# Designing a minibinder for a bacterial PD-(D/E)XK nuclease superfamily protein

A tryptophan, with its broad aromatic side chain, is the most distinctive residue at the site considered here on a bacterial PD-(D/E)XK nuclease superfamily protein.

Target sequence: MIQNEISYYEEFSKKFSQYLNTYLGDNYSVFYSCNKTLDFIIYDLEKQSGITIKEEGIYIPKLKVDIVFAIINPDKKVRLILIEAKYLNQLSLKDYSQLVGYLQVAKTIDLGLLLLIQKGMSSNKLSNDFQEIVRLKKLPMDWFIDMKKINEQYNFKTGIINYLPAGGIDWIDTADINGISSFEELAEILRM

Starting minibinder, 64 residues: LDELFKSLTPEEQLFVLFFADFYFAVVKENDDEEFRKYGRDFLKRIADNAKDNDKVKAVLEEFI

Predicted structure:
Amino acid sequence: MIQNEISYYEEFSKKFSQYLNTYLGDNYSVFYSCNKTLDFIIYDLEKQSGITIKEEGIYIPKLKVDIVFAIINPDKKVRLILIEAKYLNQLSLKDYSQLVGYLQVAKTIDLGLLLLIQKGMSSNKLSNDFQEIVRLKKLPMDWFIDMKKINEQYNFKTGIINYLPAGGIDWIDTADINGISSFEELAEILRM
Amino acid sequence: LDELFKSLTPEEQLFVLFFADFYFAVVKENDDEEFRKYGRDFLKRIADNAKDNDKVKAVLEEFI
Repeated sequence: MIQNEISYYEEFSKKFSQYLNTYLGDNYSVFYSCNKTLDFIIYDLEKQSGITIKEEGIYIPKLKVDIVFAIINPDKKVRLILIEAKYLNQLSLKDYSQLVGYLQVAKTIDLGLLLLIQKGMSSNKLSNDFQEIVRLKKLPMDWFIDMKKINEQYNFKTGIINYLPAGGIDWIDTADINGISSFEELAEILRM
Repeated sequence: LDELFKSLTPEEQLFVLFFADFYFAVVKENDDEEFRKYGRDFLKRIADNAKDNDKVKAVLEEFI
């Protein structure tokens, strides 16, 4: 059987849920929805959780996304994590630019993760241009413009994760450019 | 556009490509006209805020 990127979304999401439950504990509820436009994702998550997620007057783009998690804290506050998934040998800067672009236009999303679903056993999980950005410790979007002038809510955090099918989830350490490099850090953000 | 892009530094080229990849992969071919407008408006704001670099601004505006 040839397995494509979409067939891994559910497998990954179940495992990611297990990690989240471990770090957050029983007081948090975790839901996910996959492979739909963001408006249908939000509707599906509201149906699953019984919690209103869409705020009045907020534009939800008809943007097809791979995976969205809804994390509901004890006070019924909802956090949305968008996960852009790639079934590849390595991630490129182009892949990261897509994630960042989604976060800039989808104001309902609180955090973003770029997911490498490992196609092979390559030791180099980031392309050369991406490794250079990590070395420089500053995203290209911040080089020539002040993003806070363009988006007053430019405060979202990102992370990069790797999933080895039948294995586990690891974080690719890019803390200086994205702000999230572990489940512990992710859980701390979600508790706030 | 190709000649102006080639005149940019490697860092400037990478900055431009970072946004062009989002535009061409996500915005340009989206079926929803409202989203396409929203995406173009976002990219326009990026270009307008790059005004201290006239070449970068000019290249970005060619995508819009």

Every structure and binding effect described here is computed, not measured. Each variant makes substitutions in the running best binder and is compared with it.

## Variant 1

Is p.Phe22Ala + p.Asn30Gln + p.Phe35Ala enhancing, neutral or detrimental for affinity?

Enhancing, by prediction, and it becomes the running best. In binder helix 2, Phe22 lies against target Gly101 and Val105. Ala22 meets target Ser97 instead, while binder Val26 leaves target Tyr102 and takes over the ring's former partners. In the binder loop, Asn30 hydrogen-bonds to the target backbone at Lys62, whereas the longer Gln30 bonds at Lys64 and touches Leu63.

In helix 3, Ala35 gives up packing against target Pro61, Leu63 and Val105 but keeps a backbone hydrogen bond to Tyr59. Shedding bulky rings may help the helices settle, though no substitution can be credited alone.

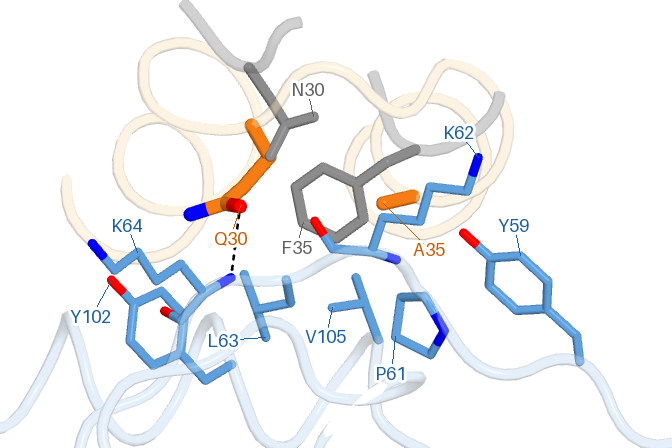
Close-up of p.Phe35Ala + p.Asn30Gln, with old side chains gray, new ones orange, and target residues including Tyr59, Leu63 and Lys64 blue. Each close-up shows one of several predicted models, with close polar atoms joined by dashes; the discussion ignores those that don't recur across predictions.

## Variant 2

Does p.Phe18Val + p.Asp32Leu + p.Ile46Ser clear the bar set by the running best?

No, it is predicted to fall far short, with no reliable placement on the target. Before the change, Phe18 in helix 2 covers target Tyr96, Ser97, Val100 and Pro140. Loop residue Asp32 hydrogen-bonds to target Tyr59 and the Lys62 backbone, and Ile46 in helix 3 touches target Met147. Valine and serine offer less nonpolar surface, and leucine's side chain cannot hydrogen-bond, so each could contribute.

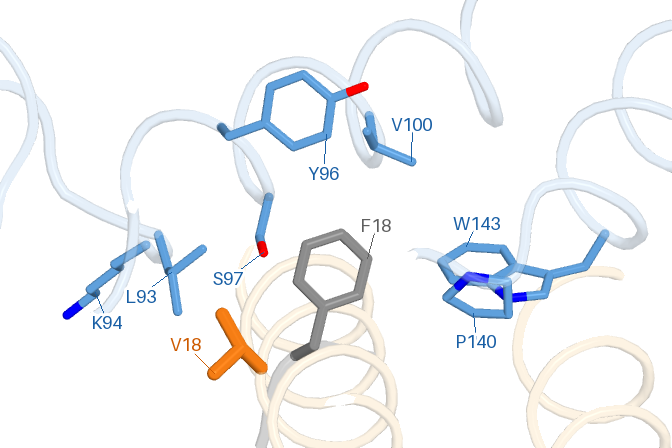
The p.Phe18Val substitution beside target Tyr96, Ser97, Val100 and Pro140.

## Variant 3

How does p.Ala22Thr + p.Ala25Ser rate as a modification?

Very harmful to predicted binding. These helix 2 alanines rest against target Ser97 and Gln98, respectively. Their replacements add bulk and hydroxyl groups, which may be costly to bury, but the modelled complex is too uncertain to confirm this.

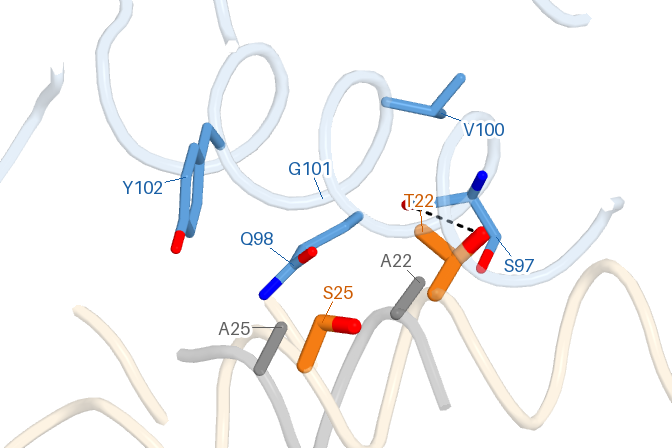
The p.Ala22Thr + p.Ala25Ser substitutions near target Ser97, Gln98 and Gly101.

## Variant 4

Would p.Asp32Gln + p.Glu34Arg + p.Tyr38Phe make binding worse or better?

Much worse, the prediction says, and the new contacts cannot be trusted. In the running best, all three residues meet target Tyr59: Asp32 by a hydrogen bond, and Glu34 and Tyr38 by packing from helix 3. Removing one charge, reversing another and deleting a hydroxyl may disrupt this cluster.

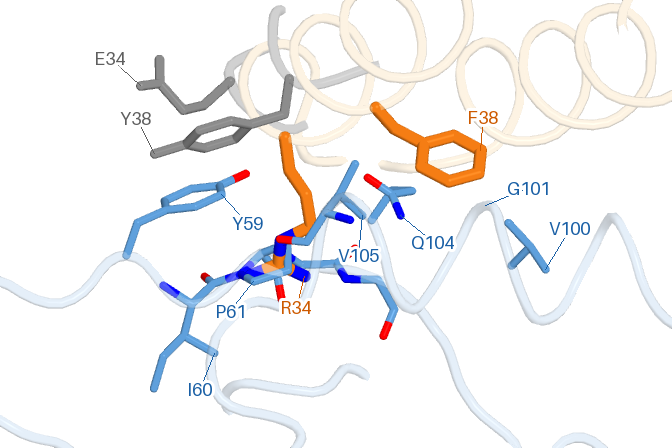
The p.Tyr38Phe + p.Glu34Arg substitutions, overlaid on the earlier design's pose, near target Tyr59 and Val105.

## Variant 5

Is the binder weaker or stronger with p.Leu14Phe + p.Phe19His + p.Ala25Leu?

Far weaker, as computed, and no dependable bound arrangement emerges. Along helix 2 of the running best, Leu14 nestles against target Leu93 and Trp143, Ala25 meets target Gln98, and Phe19 has no consistent partner. Crowding at binder position 14 or 25 is a plausible cause.

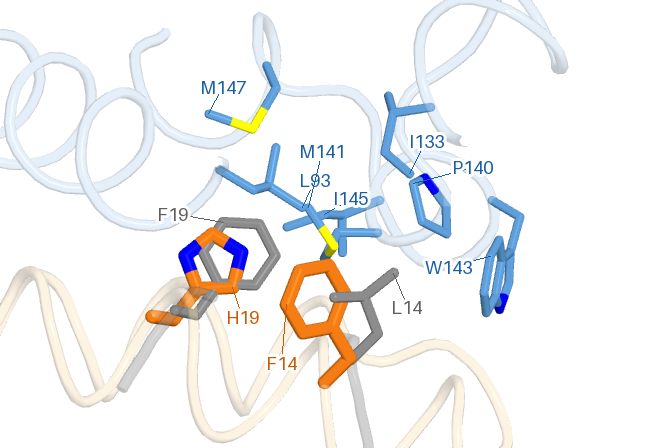
The p.Leu14Phe + p.Phe19His substitutions with target Leu93, Met141 and Trp143.

## Variant 6

Is p.Glu29Leu + p.Ala35Arg + p.Phe42Arg worth making?

Probably not: binding is predicted to fall steeply, and the binder's position becomes uncertain. Glu29 in helix 2 only grazes target Gln98 and Tyr102. In helix 3, the Ala35 backbone bonds to target Tyr59, and Phe42 leans on target Gln104. Long, charged arginines may be hard to accommodate so close to the target.

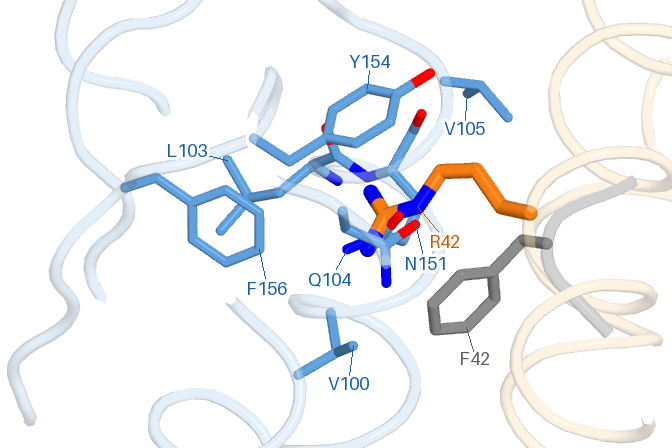
The p.Phe42Arg substitution, overlaid on the earlier design's pose, near target Gln104 and Val105.

## Variant 7

How should the effect of p.Ala25Thr + p.Asp32Met + p.Tyr38Lys on affinity be classified?

Strongly detrimental in the prediction, which yields no credible complex. Threonine puts a branched side chain where alanine meets target Gln98, and methionine cannot reproduce Asp32's hydrogen bonds. Lysine replaces a ring that lies against target Tyr59, Val105 and Lys107. Any of these might be responsible.

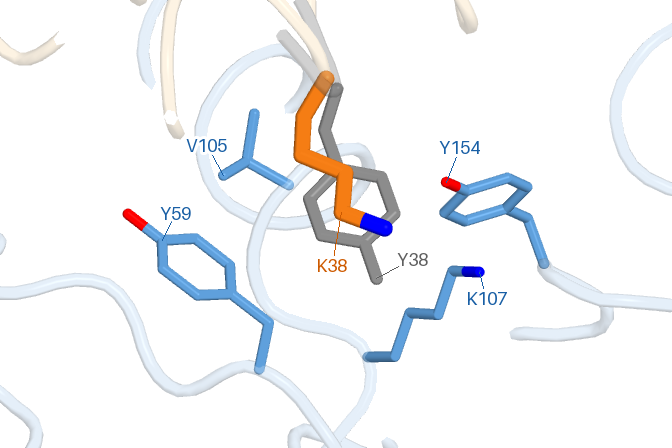
The p.Tyr38Lys substitution among target Tyr59, Val105 and Lys107.

## Variant 8

Is a binder with p.Phe18Ile + p.Glu29Lys + p.Glu34Gln at least as good as the running best?

No, it is expected to be far poorer, and its contacts remain unresolved. Isoleucine is hydrophobic but lacks the flat ring that Phe18 sets against target Tyr96, Ser97 and Val100. Shape may therefore matter, as in variant 2, although the charge changes near target Gln98 and Tyr59 could also hurt.

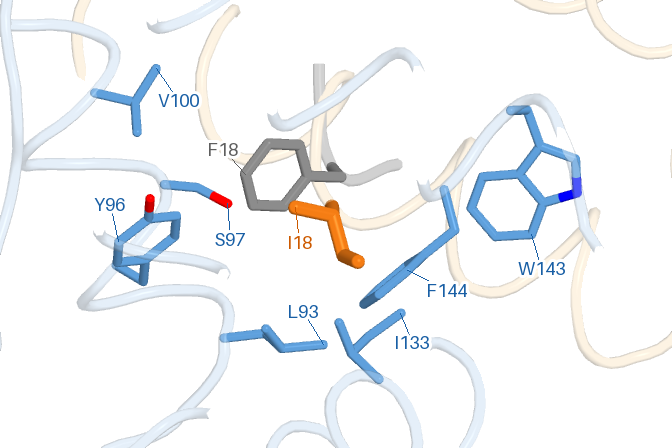
The p.Phe18Ile substitution facing target Leu93, Tyr96, Ser97 and Val100.

## Variant 9

What rating does p.Phe19Asn + p.Asp21Tyr + p.Phe42Asn earn?

Beneficial for predicted binding, so all three substitutions carry forward. Asn19 reaches target Met141, where Phe19 has no lasting contact. Tyr21, also in helix 2, keeps the aspartate's partner, target Lys94, and may offer its long side chain more surface. Asn42 merely brushes target Gln104, Val105 and Gln153, replacing firmer packing on Gln104.

Elsewhere, binder Phe15 regains target Met141, and binder Gln30 picks up target Tyr102. The gain belongs to the combination.

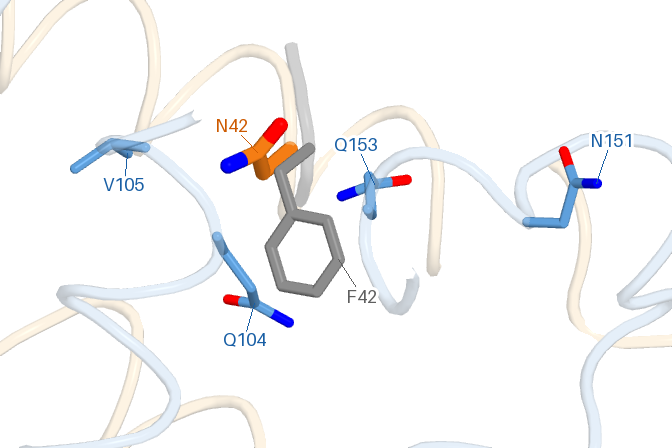
The p.Phe42Asn substitution near target Gln104, Val105 and Gln153.

## Variant 10

Would p.Leu14Phe + p.Asn42Lys make this a worse binder or a better one?

Far worse, as modelled. Phe14 keeps target Trp143 but exchanges Leu93 and Pro140 for Asp129, Glu132 and Ile133. Lys42 replaces glancing contacts with a salt bridge to target Glu152, while binder Tyr38 shifts from target Tyr59 to Gln104. The new contacts may come at the expense of the overall fit. Both variants carrying Phe14 fare badly, though neither isolates it.

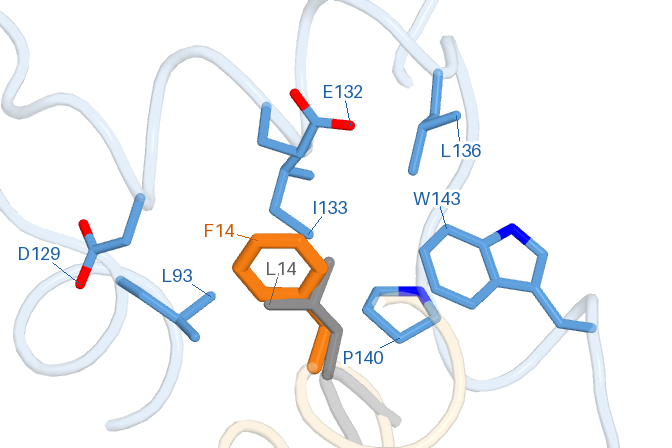
The p.Leu14Phe substitution with target Leu93, Glu132, Ile133 and Trp143.

## Variant 11

Is p.Asp32Ala + p.Ala50Ile + p.Asn53Trp worthwhile?

Probably not, since a large loss is predicted and no trustworthy pose results. Alanine cannot supply Asp32's side-chain hydrogen bonds to target Tyr59 and Lys62. Ala50 in helix 3 and Asn53 in the following loop only skim target Phe144, and enlarging them may cause crowding. Every replacement of Asp32 accompanies a large drop, but always alongside other substitutions.

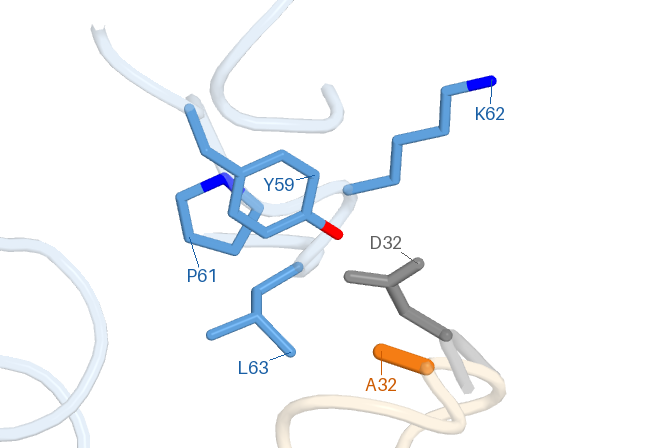
The p.Asp32Ala substitution beside target Tyr59, Pro61, Lys62 and Leu63.

## Variant 12

Does p.Phe15Arg + p.Arg45Lys enhance affinity, reduce it or leave it unchanged?

It enhances predicted affinity and becomes the running best. In helix 2, Phe15 touches target Met141, Trp143, Phe144 and Ile145. Arg15 keeps Trp143 and forms a salt bridge with target Asp142. In helix 3, Lys45 loses the arginine's contact with target Ile150.

Binder Leu14 gains target Glu132, and the binder's Phe18 backbone bonds to target Ser97, while some nearby packing disappears. The salt bridge is a plausible source of the gain, but Arg15 is not tested alone.

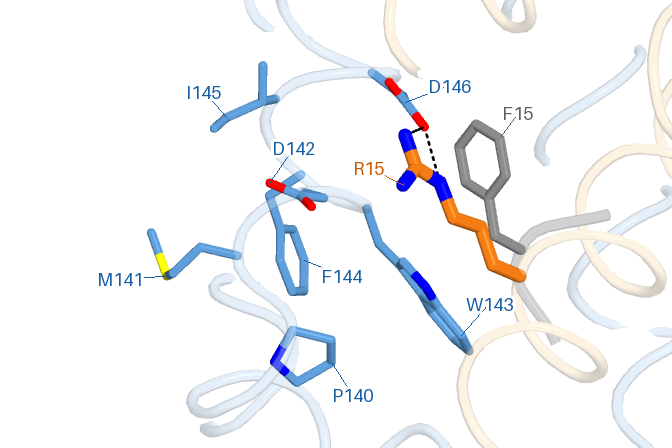
The p.Phe15Arg substitution near target Asp142, Trp143 and Phe144.

## Variant 13

Does p.Phe18Ala + p.Tyr23Val + p.Arg36Lys measure up to the running best?

No, its computed binding falls far below. Ala18 keeps target Leu93 and the backbone bond to Ser97 and gains Phe144, but loses packing against Tyr96, Ser97 and Val100. Binder positions 23 in helix 2 and 36 in helix 3 have no stable target contact before or after. That points toward the missing Phe18 ring, though effects on the binder's fold remain possible.

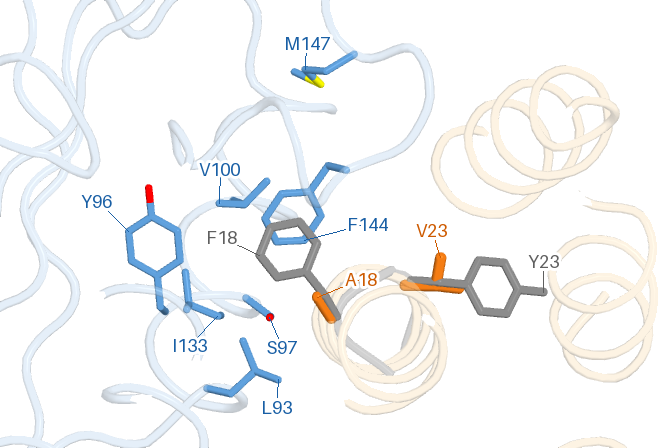
The p.Phe18Ala + p.Tyr23Val substitutions with target Leu93, Tyr96, Val100 and Phe144.

## Variant 14

How does p.Arg15Phe + p.Ala22Arg rate for binding?

Very harmful, according to the prediction. Phe15 touches target Phe144, giving up Trp143 and the Asp142 salt bridge. Arg22 extends beyond target Ser97 to Val100, Gly101 and Gln104, hydrogen-bonding to the last. Meanwhile, binder Asn42 loses the hydrogen bond it makes to the target's Gln104 backbone in the running best, and binder Tyr38 leaves target Tyr59. Bulk at position 22 may displace helix 3, compounding the lost charge pair.

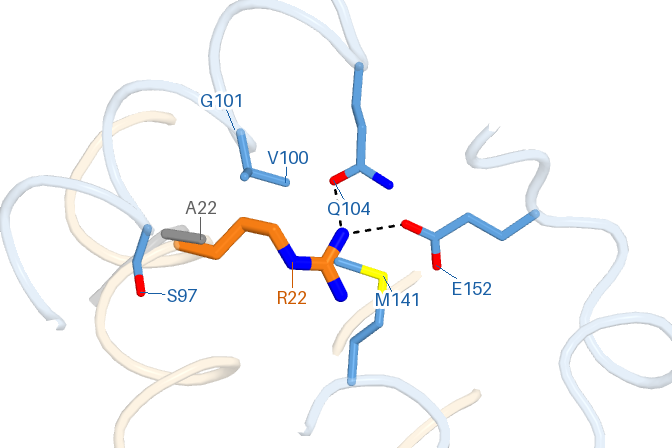
The p.Ala22Arg substitution against target Ser97, Val100, Gly101 and Gln104.

## Variant 15

Weaker or stronger: the binder with p.Arg15Ala + p.Ile46Val?

Much weaker, by prediction. Ala15 trades target Asp142 and Trp143 for Phe144, and the shorter Val46 moves from target Ile150 to Phe144. Binder Asn49 picks up Ile150, but binder Asn42 again loses its bond to target Gln104. This fits a role for Arg15 without separating it from the change at position 46.

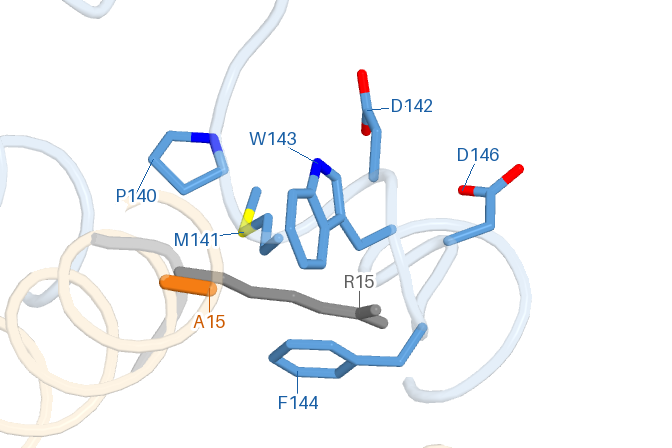
The p.Arg15Ala substitution beside target Asp142, Trp143 and Phe144.

## What does this target want from a binder?

The best design overall is variant 12, which also carries the substitutions of variants 1 and 9. It is predicted to bind far better than the start, with a confidently modelled interface.

Final sequence: LDELFKSLTPEEQLRVLFNAYAYFAVVKEQDDEEARKYGRDNLKKIADNAKDNDKVKAVLEEFI

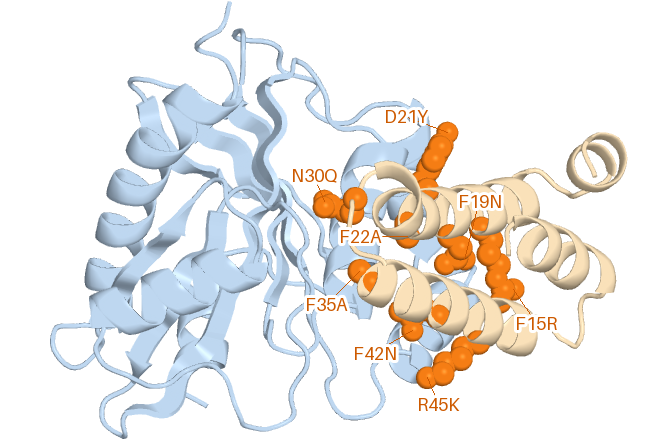
The final complex, with the target pale blue, the binder pale orange and side chains that differ from the start as orange spheres.

Because substitutions come in groups, preferences at single positions are inferences. On binder helix 2, the predictions favor leucine at 14 against target Trp143, arginine at 15 paired with target Asp142, and phenylalanine at 18 over target Leu93, Tyr96, Ser97 and Val100. They also favor tyrosine at 21 beside target Lys94, small alanines at 22 and 25, and valine at 26 against target Gly101 and Val105.

In the binder loop, they favor hydrogen-bonding side chains, Gln30 and Asp32, that reach the target backbone. On helix 3, Glu34, Ala35 and Tyr38 gather around target Tyr59, while binder Asn42 and Ile46 meet target Gln104 and Ile150.

The predictions disfavor combinations that remove the ring at binder position 18, replace Asp32 or Arg15, enlarge the residues at 14, 22 or 25, or put positive charge at 34, 35, 38 or 42.